# Fitting a nanobody to an acidic, aromatic patch on a PB1 domain

Carboxylates and greasy side chains make awkward neighbours. The first give up their water reluctantly, while the second favor burial, and a binder covering both must reconcile the two. That is the problem posed by this site on a PB1 domain-containing protein from Prunus, where a helix and nearby loops mix acidic and aromatic residues.

The target sequence: MSRLTILISYGGSWVHSTYTNGKTKGVLVPEKITLEELRNKVYDITNLDPNKYEITMKVIYDSTKNAWPVDIVDDDDVKFFITESILSSYKIPLCITLKQRQSNQQATIDFRQLPMSVDPNYLGEEEL

The starting nanobody: QVQLVESGGGSVQAGGSLRLSCAASGSISSFANIGWYRQAPGKQRELVAAIMFRGTTYYADFVKGRFTISRDNAKNTVYLQMNSLKPEDTAVYYCKAKSGAYSGYSPSATYWGQGTQVTVSS

Structure prediction before any mutation:
Amino acid sequence: MSRLTILISYGGSWVHSTYTNGKTKGVLVPEKITLEELRNKVYDITNLDPNKYEITMKVIYDSTKNAWPVDIVDDDDVKFFITESILSSYKIPLCITLKQRQSNQQATIDFRQLPMSVDPNYLGEEEL
Amino acid sequence: QVQLVESGGGSVQAGGSLRLSCAASGSISSFANIGWYRQAPGKQRELVAAIMFRGTTYYADFVKGRFTISRDNAKNTVYLQMNSLKPEDTAVYYCKAKSGAYSGYSPSATYWGQGTQVTVSS
Repeated sequence: MSRLTILISYGGSWVHSTYTNGKTKGVLVPEKITLEELRNKVYDITNLDPNKYEITMKVIYDSTKNAWPVDIVDDDDVKFFITESILSSYKIPLCITLKQRQSNQQATIDFRQLPMSVDPNYLGEEEL
Repeated sequence: QVQLVESGGGSVQAGGSLRLSCAASGSISSFANIGWYRQAPGKQRELVAAIMFRGTTYYADFVKGRFTISRDNAKNTVYLQMNSLKPEDTAVYYCKAKSGAYSGYSPSATYWGQGTQVTVSS
């Protein structure tokens, strides 16, 4: 099975068209990885409960033009990301953000897992 | 809002060639990707070929070197050159674009054309 290392950036946030303050990790994945398998890999890396958090995956393909982030939302988007990652001379990071799922009640035990704004290694502190 | 208009479909005998065009009402140089899908009656729509922002191309396995995708940014048009056509290539061919452009478009918006019929007879 052919595999490649992709870069996954998480724990950061989008400021305009720039993903900032994230931690970046190299992750070995199959070249034919599906969207669902990729999403599961991200949940495993971030140690997030998929029942409590929805992830969003975005890529900027052209860092030289201040391009908009592109959502990765289906298997074709993943195929295009993988193809670019194989053929490019540099690795384009897959950037992760979080949204707490529809429970509007304050999460008492998982509060630390809400989007971080400062430390890319994750943070154990809350921000407002 | 971007409009995509396909043209160049038609009927051809097996072994023949067609060139499809997808004309965009706005600049295609800003799309993250633009490409071709097809759907035969009773089948799911499937990816045929795409060209990504930096010019990288993707082809479905069934293409096997028979089709070539290209673009002309000055004309805001993407082409699919289809050679060695087979009856199983009979389908409606759709152009699809995904924005990733700076300014002027919604981020990550998806645009579809209305489709053009390709019919390949034995």

All structures and outcomes here come from computation, not experiment. Numbering runs sequentially along each chain, without an antibody scheme. Each step mutates the incumbent, the best binder so far.

## Around the target's F80 and D77

Step 1 is N33R, in CDR1, where the asparagine rests against the target's F80. The N33R variant is predicted to lose affinity. The arginine keeps that contact and adds a salt bridge to target D77. Burying a charge beside the ring may cost more than the bridge returns.

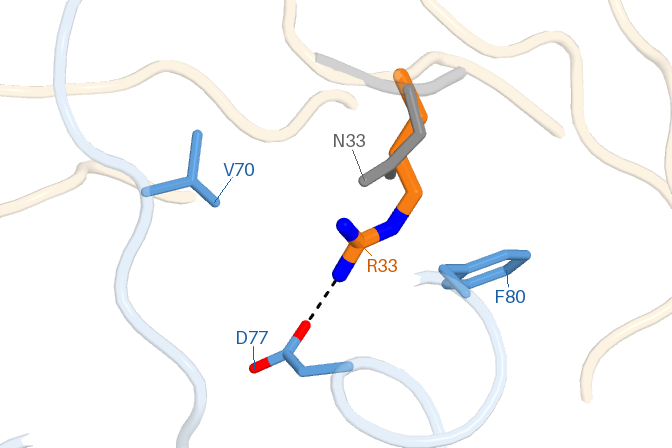
N33R beside target V70, D77 and F80, with the old side chain gray, the new one orange and target residues blue. Throughout, dashed lines are the polar contacts of just the one model drawn; the discussion ignores those that don't recur across predictions.

Step 2 combines N33L, M52Y, G100Y and S108N. Binder N33 and M52 lie against target F80, with M52 also reaching T83. In CDR3, G100 grazes target W68 and V70, and S108 hydrogen-bonds to the backbone of target D71. The binder bearing these mutations is modelled to engage far less tightly than the incumbent. No reliable binding geometry emerges, and no single mutation can be blamed.

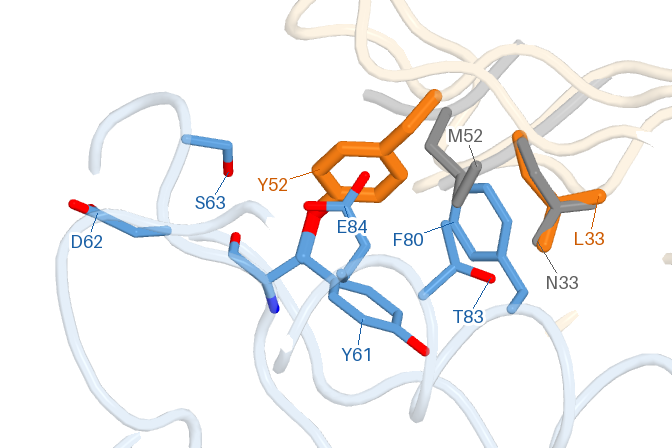
M52Y and N33L near target Y61, F80, T83 and E84.

Step 3 brings A32Y, Y58H, K98G and S108F. Binder A32 touches target V70, Y58 leans on F80, and S108 bonds to the D71 backbone. Binder K98 lies on V70, bonds to that same backbone and forms a salt bridge with D77. Predicted recognition is much poorer, and the placement uncertain. Losing the lysine is a plausible cause, though the other mutations may contribute.

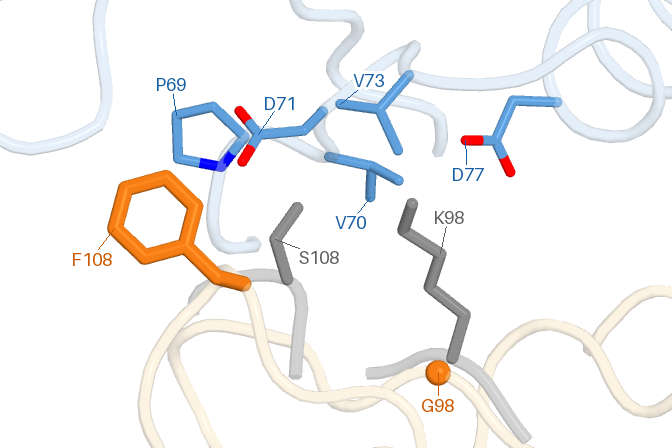
S108F and K98G, laid onto the earlier pose, near target V70, D71 and D77.

Step 4, N33F, replaces the asparagine against target F80 with a ring. The binder is expected to show roughly the incumbent's affinity. The phenylalanine touches the same partner and finds no new one, suggesting that a neutral ring fits here but adds little alone. N33 stays.

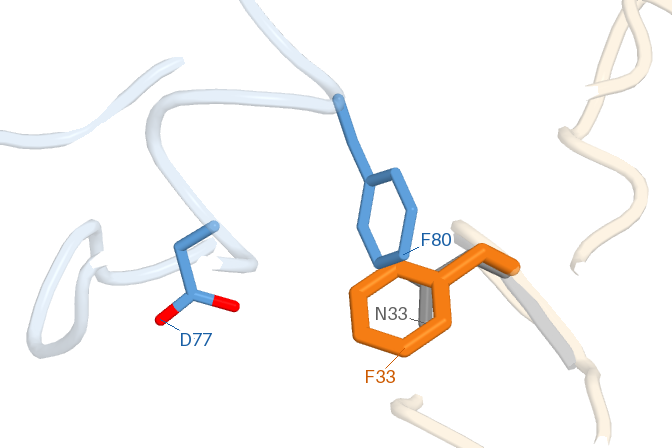
N33F beside target D77 and F80.

Step 5 is K98L alone, at the lysine that contacts target V70, D71 and D77. Computed binding is far weaker than the incumbent's, and the model cannot settle on a complex. Leucine offers a greasy surface but neither charge nor a side-chain hydrogen-bond donor, so the lysine's polar tip probably matters.

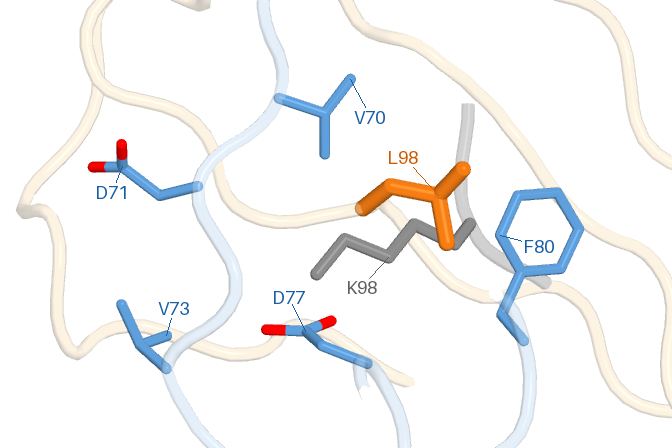
K98L among target V70, D71, D77 and F80.

## CDR3 and the target's loops

Step 6 pairs A50D with Y105R. Binder A50, in CDR2, sits against target F80, while Y105 only brushes W68. The variant loses predicted affinity, and the binder shifts. R105 lies on target W68 and bonds to the N66 backbone. D50 forms a salt bridge with target K79 but also approaches D76. That repulsion may outweigh the gains, although neither mutation is tested alone.

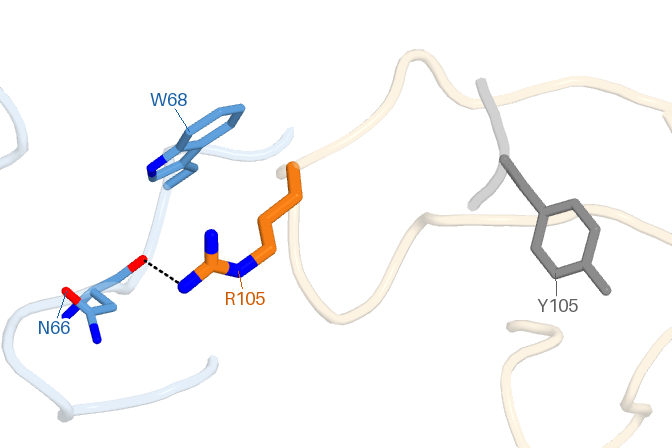
Y105R near target N66 and W68, with the old binder laid onto the new pose.

Step 7 introduces S106E and T110K at CDR3 positions with no lasting target contact. The binder bearing both is predicted to engage more tightly and becomes the incumbent. The backbone of E106 bonds to target K58, while K110 has no steady partner. Binder Y102 and G104 gain backbone pairings with target S17 and H16, and the S108 backbone bonds to D71. The benefit may come indirectly, from how the loop lies.

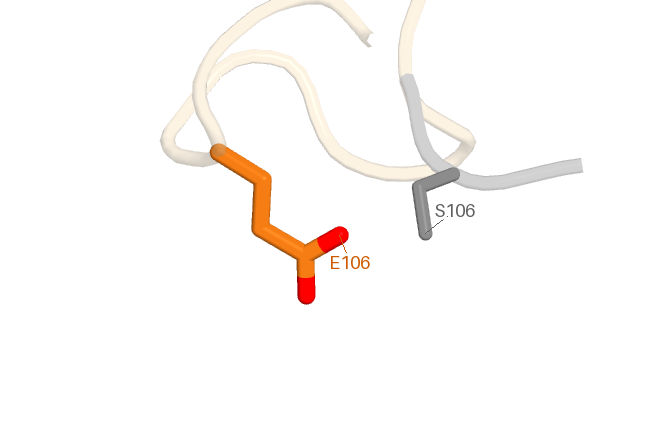
S106E, with the old binder laid onto the new pose and no target residue close enough to draw.

Step 8 is S108D, at a serine that hydrogen-bonds and nestles against target D71. Modelled recognition is poorer. The aspartate still bonds to the D71 backbone and also touches V70, but puts its negative charge near that of D71. Binder Y102 loses its pairing with target S17. Repulsion probably unsettles the loop, despite a new salt bridge from binder K110 to target D74.

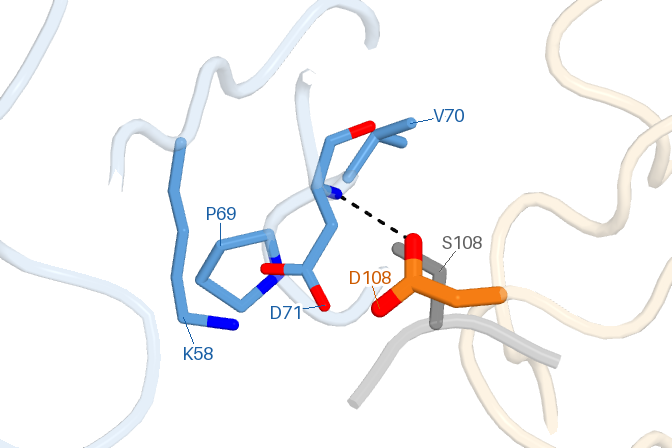
S108D near target P69, V70 and D71.

Step 9, K98Y, replaces the lysine linking target V70, the D71 backbone and D77. The binder is expected to show a loss in affinity. In a shifted pose, the tyrosine contacts target Y61, V70 and F80 and hydrogen-bonds to D77, but the salt bridge and backbone bond are gone. As with leucine, hydrophobic surface seems a poor substitute for charge.

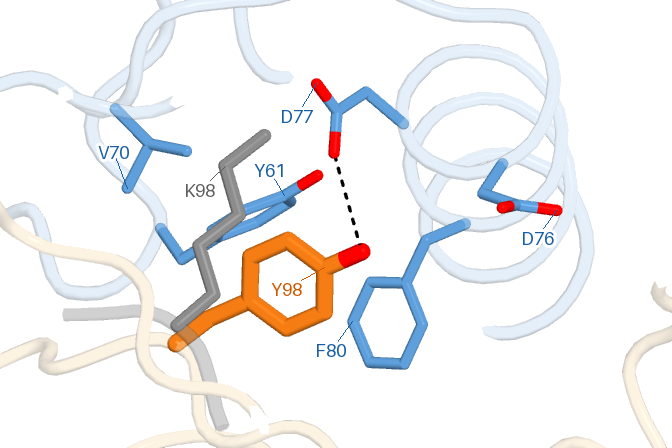
K98Y among target Y61, V70, D77 and F80, with the old binder laid onto the new pose.

Step 10 combines N33K, G100R, G104N and S108I. Binder N33 touches target F80, G100 skims W68, P69 and V70, G104 makes backbone bonds to W14, H16 and K58, and S108 bonds to D71. Computed binding is far weaker, with no dependable docking arrangement. Side chains in place of glycines could distort CDR3, but the cause is not isolated.

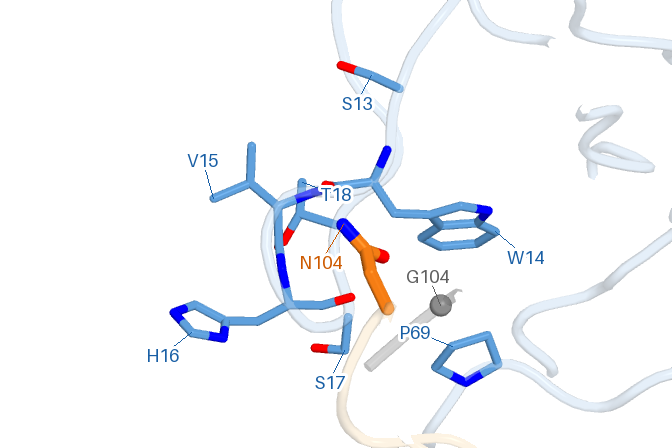
G104N, laid onto the earlier pose, near target W14, H16 and S17.

## Between the target's Y61 and its helix

Step 11 brings N33H, I34V, M52F and K98R. Binder N33 and M52 touch target F80, M52 also meets T83, I34 has no steady contact, and K98 holds V70, D71 and D77. The variant gains predicted affinity, and all four mutations carry forward.

The pose shifts. H33 and F52 both contact target Y61 and F80, with F52 extending over T83 and E84. R98 preserves the lysine's interactions, and V34 stays off the interface. An aromatic cluster that spares the salt bridge is an appealing explanation, though the credit belongs to the set.

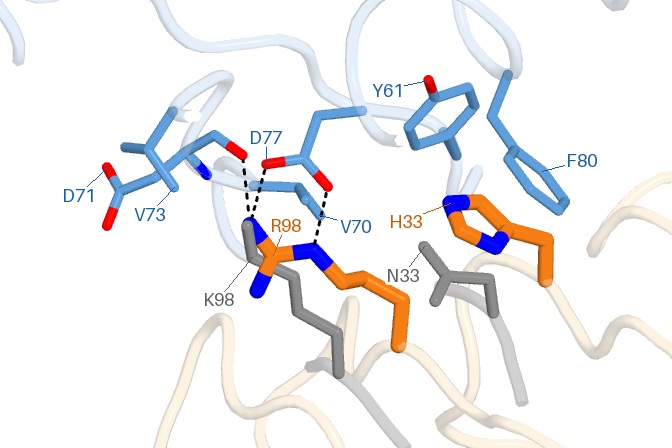
K98R and N33H near target Y61, D71, D77 and F80.

Step 12 makes A32G, F52L, G100A and P107A. Binder A32 now touches target Y61, F52 spans Y61 and the helix, G100 pairs with the W68 backbone, and P107 rests on W68. This binder is modelled to engage far less tightly. It shifts, G32 and A100 have no steady contacts, L52 misses Y61, and A107 leaves W68. Loosening the hold on both target rings probably hurts.

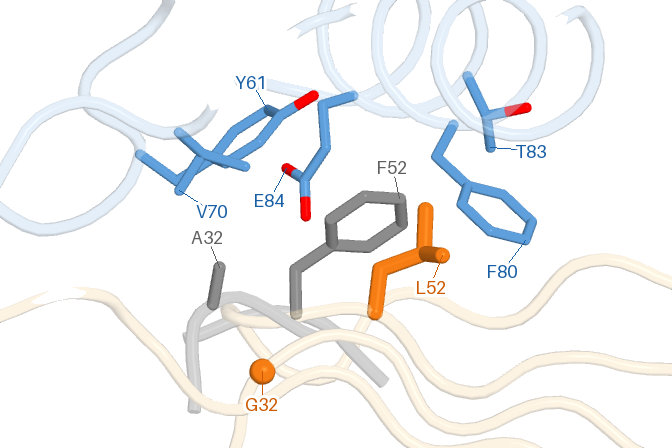
F52L and A32G near target Y61, F80, T83 and E84.

Step 13 pairs A32G with Y102P. Binder A32 contacts target Y61, while Y102 lies on W68 and pairs with the N66 backbone. Predicted recognition is much poorer. In the shifted complex, G32 only grazes target Y61 and V70. P102 keeps W68 but loses the backbone pairing, perhaps because proline lacks an amide hydrogen. Either mutation could be responsible.

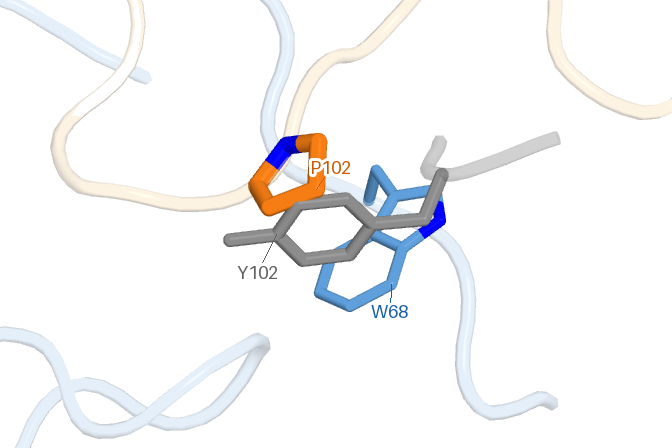
Y102P beside target W68, with the old binder laid onto the new pose.

## CDR2 and the target's E84 and L87

Step 14 is T57R, at a threonine that scarcely reaches target L87. The binder is expected to show a gain in affinity and becomes the incumbent. The arginine is equally peripheral, so contacts do not explain the result. Long-range attraction to the acidic surface is one possibility.

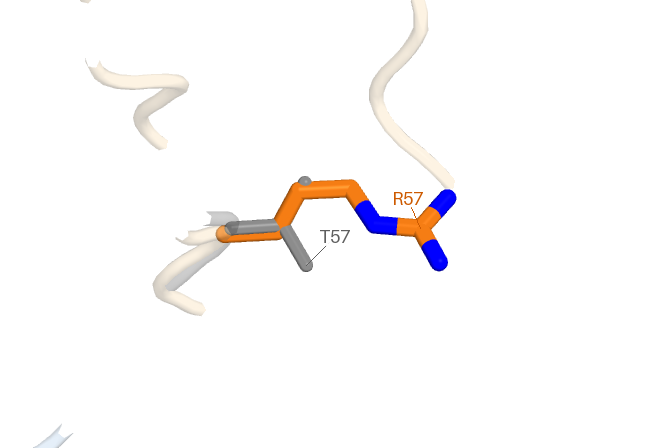
T57R, with no target residue close enough to draw.

Step 15, T56I, changes a threonine that hydrogen-bonds to target E84 and rests on L87. Computed binding is far weaker. Isoleucine touches target L87 and S88 but cannot supply the hydrogen bond. Although binder R54 gains a salt bridge to E84, the small, well-placed hydroxyl appears hard to replace.

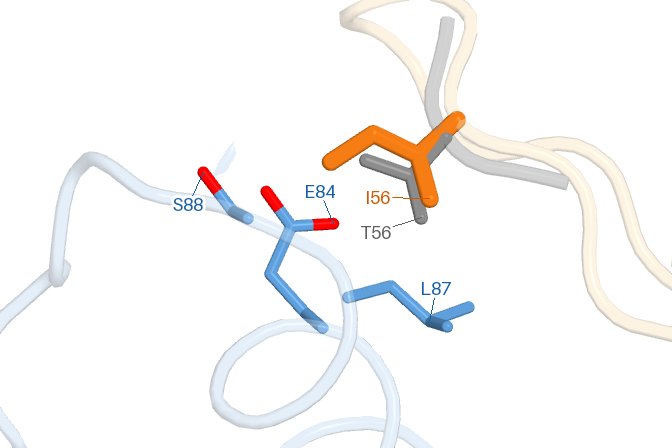
T56I near target E84, L87 and S88.

Step 16 combines F52M and S108Q. Binder F52 covers target Y61, F80, T83 and E84, and S108 bonds to D71. The variant loses a great deal of predicted affinity. Q108 bonds to the backbones of target P69 and D71, while M52 retains only F80 and T83. Binder H33 also leaves Y61. This fits a role for the aromatic cluster, though the glutamine may share the blame.

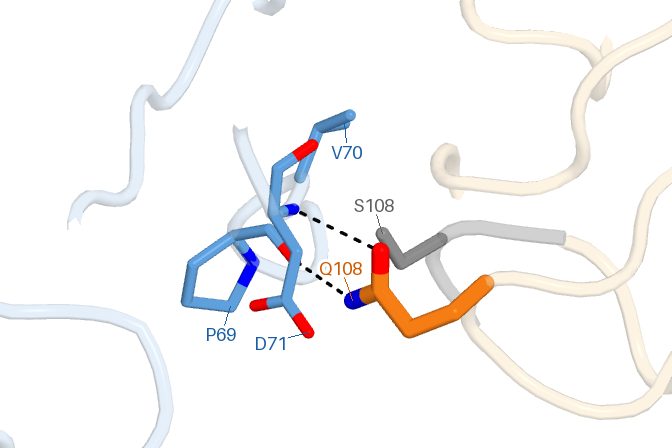
S108Q near target P69, V70 and D71.

## What the target wants

The best design is the step 14 incumbent, carrying N33H, I34V, M52F, T57R, K98R, S106E and T110K. It is predicted to bind far better than the start, in a confidently modelled complex.

Its sequence: QVQLVESGGGSVQAGGSLRLSCAASGSISSFAHVGWYRQAPGKQRELVAAIFFRGTRYYADFVKGRFTISRDNAKNTVYLQMNSLKPEDTAVYYCKARSGAYSGYEPSAKYWGQGTQVTVSS

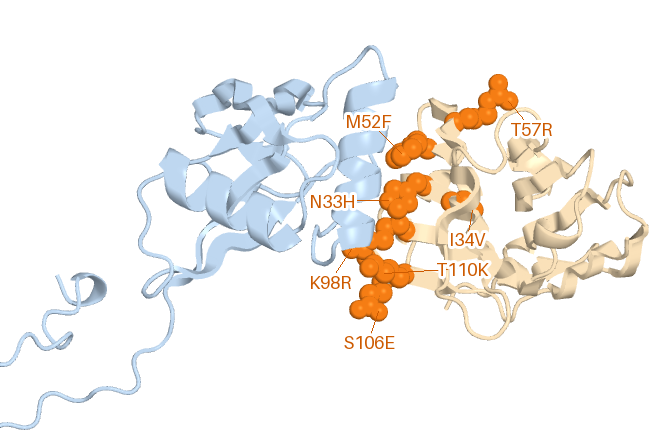
The final complex, with the target pale blue, the binder pale orange and side chains that differ from the start as orange spheres.

The predictions favor a binder with positive charge facing the target's aspartates. The clearest case is lysine or arginine at position 98, reaching D77 and the D71 backbone. In the final model, binder K96 also pairs with D76, and K110 with D74 and D77. Arginine at 57 is favored for reasons that remain unclear.

Over target Y61 and F80, the favored arrangement has rings at binder positions 33 and 52 with alanine at 32, although that evidence comes from combined mutations. Small hydroxyl side chains suit position 56, against target E84, and position 108, against D71. Binder G100, Y102 and P107 hold CDR3 along the target's W68 loop.

The predictions argue against an uncharged residue at 98, isoleucine at 56, arginine at 33, and aspartate at 108 or, less certainly, at 50. An extra salt bridge is no guarantee of progress here: the charge has to fit without disturbing the contacts around it.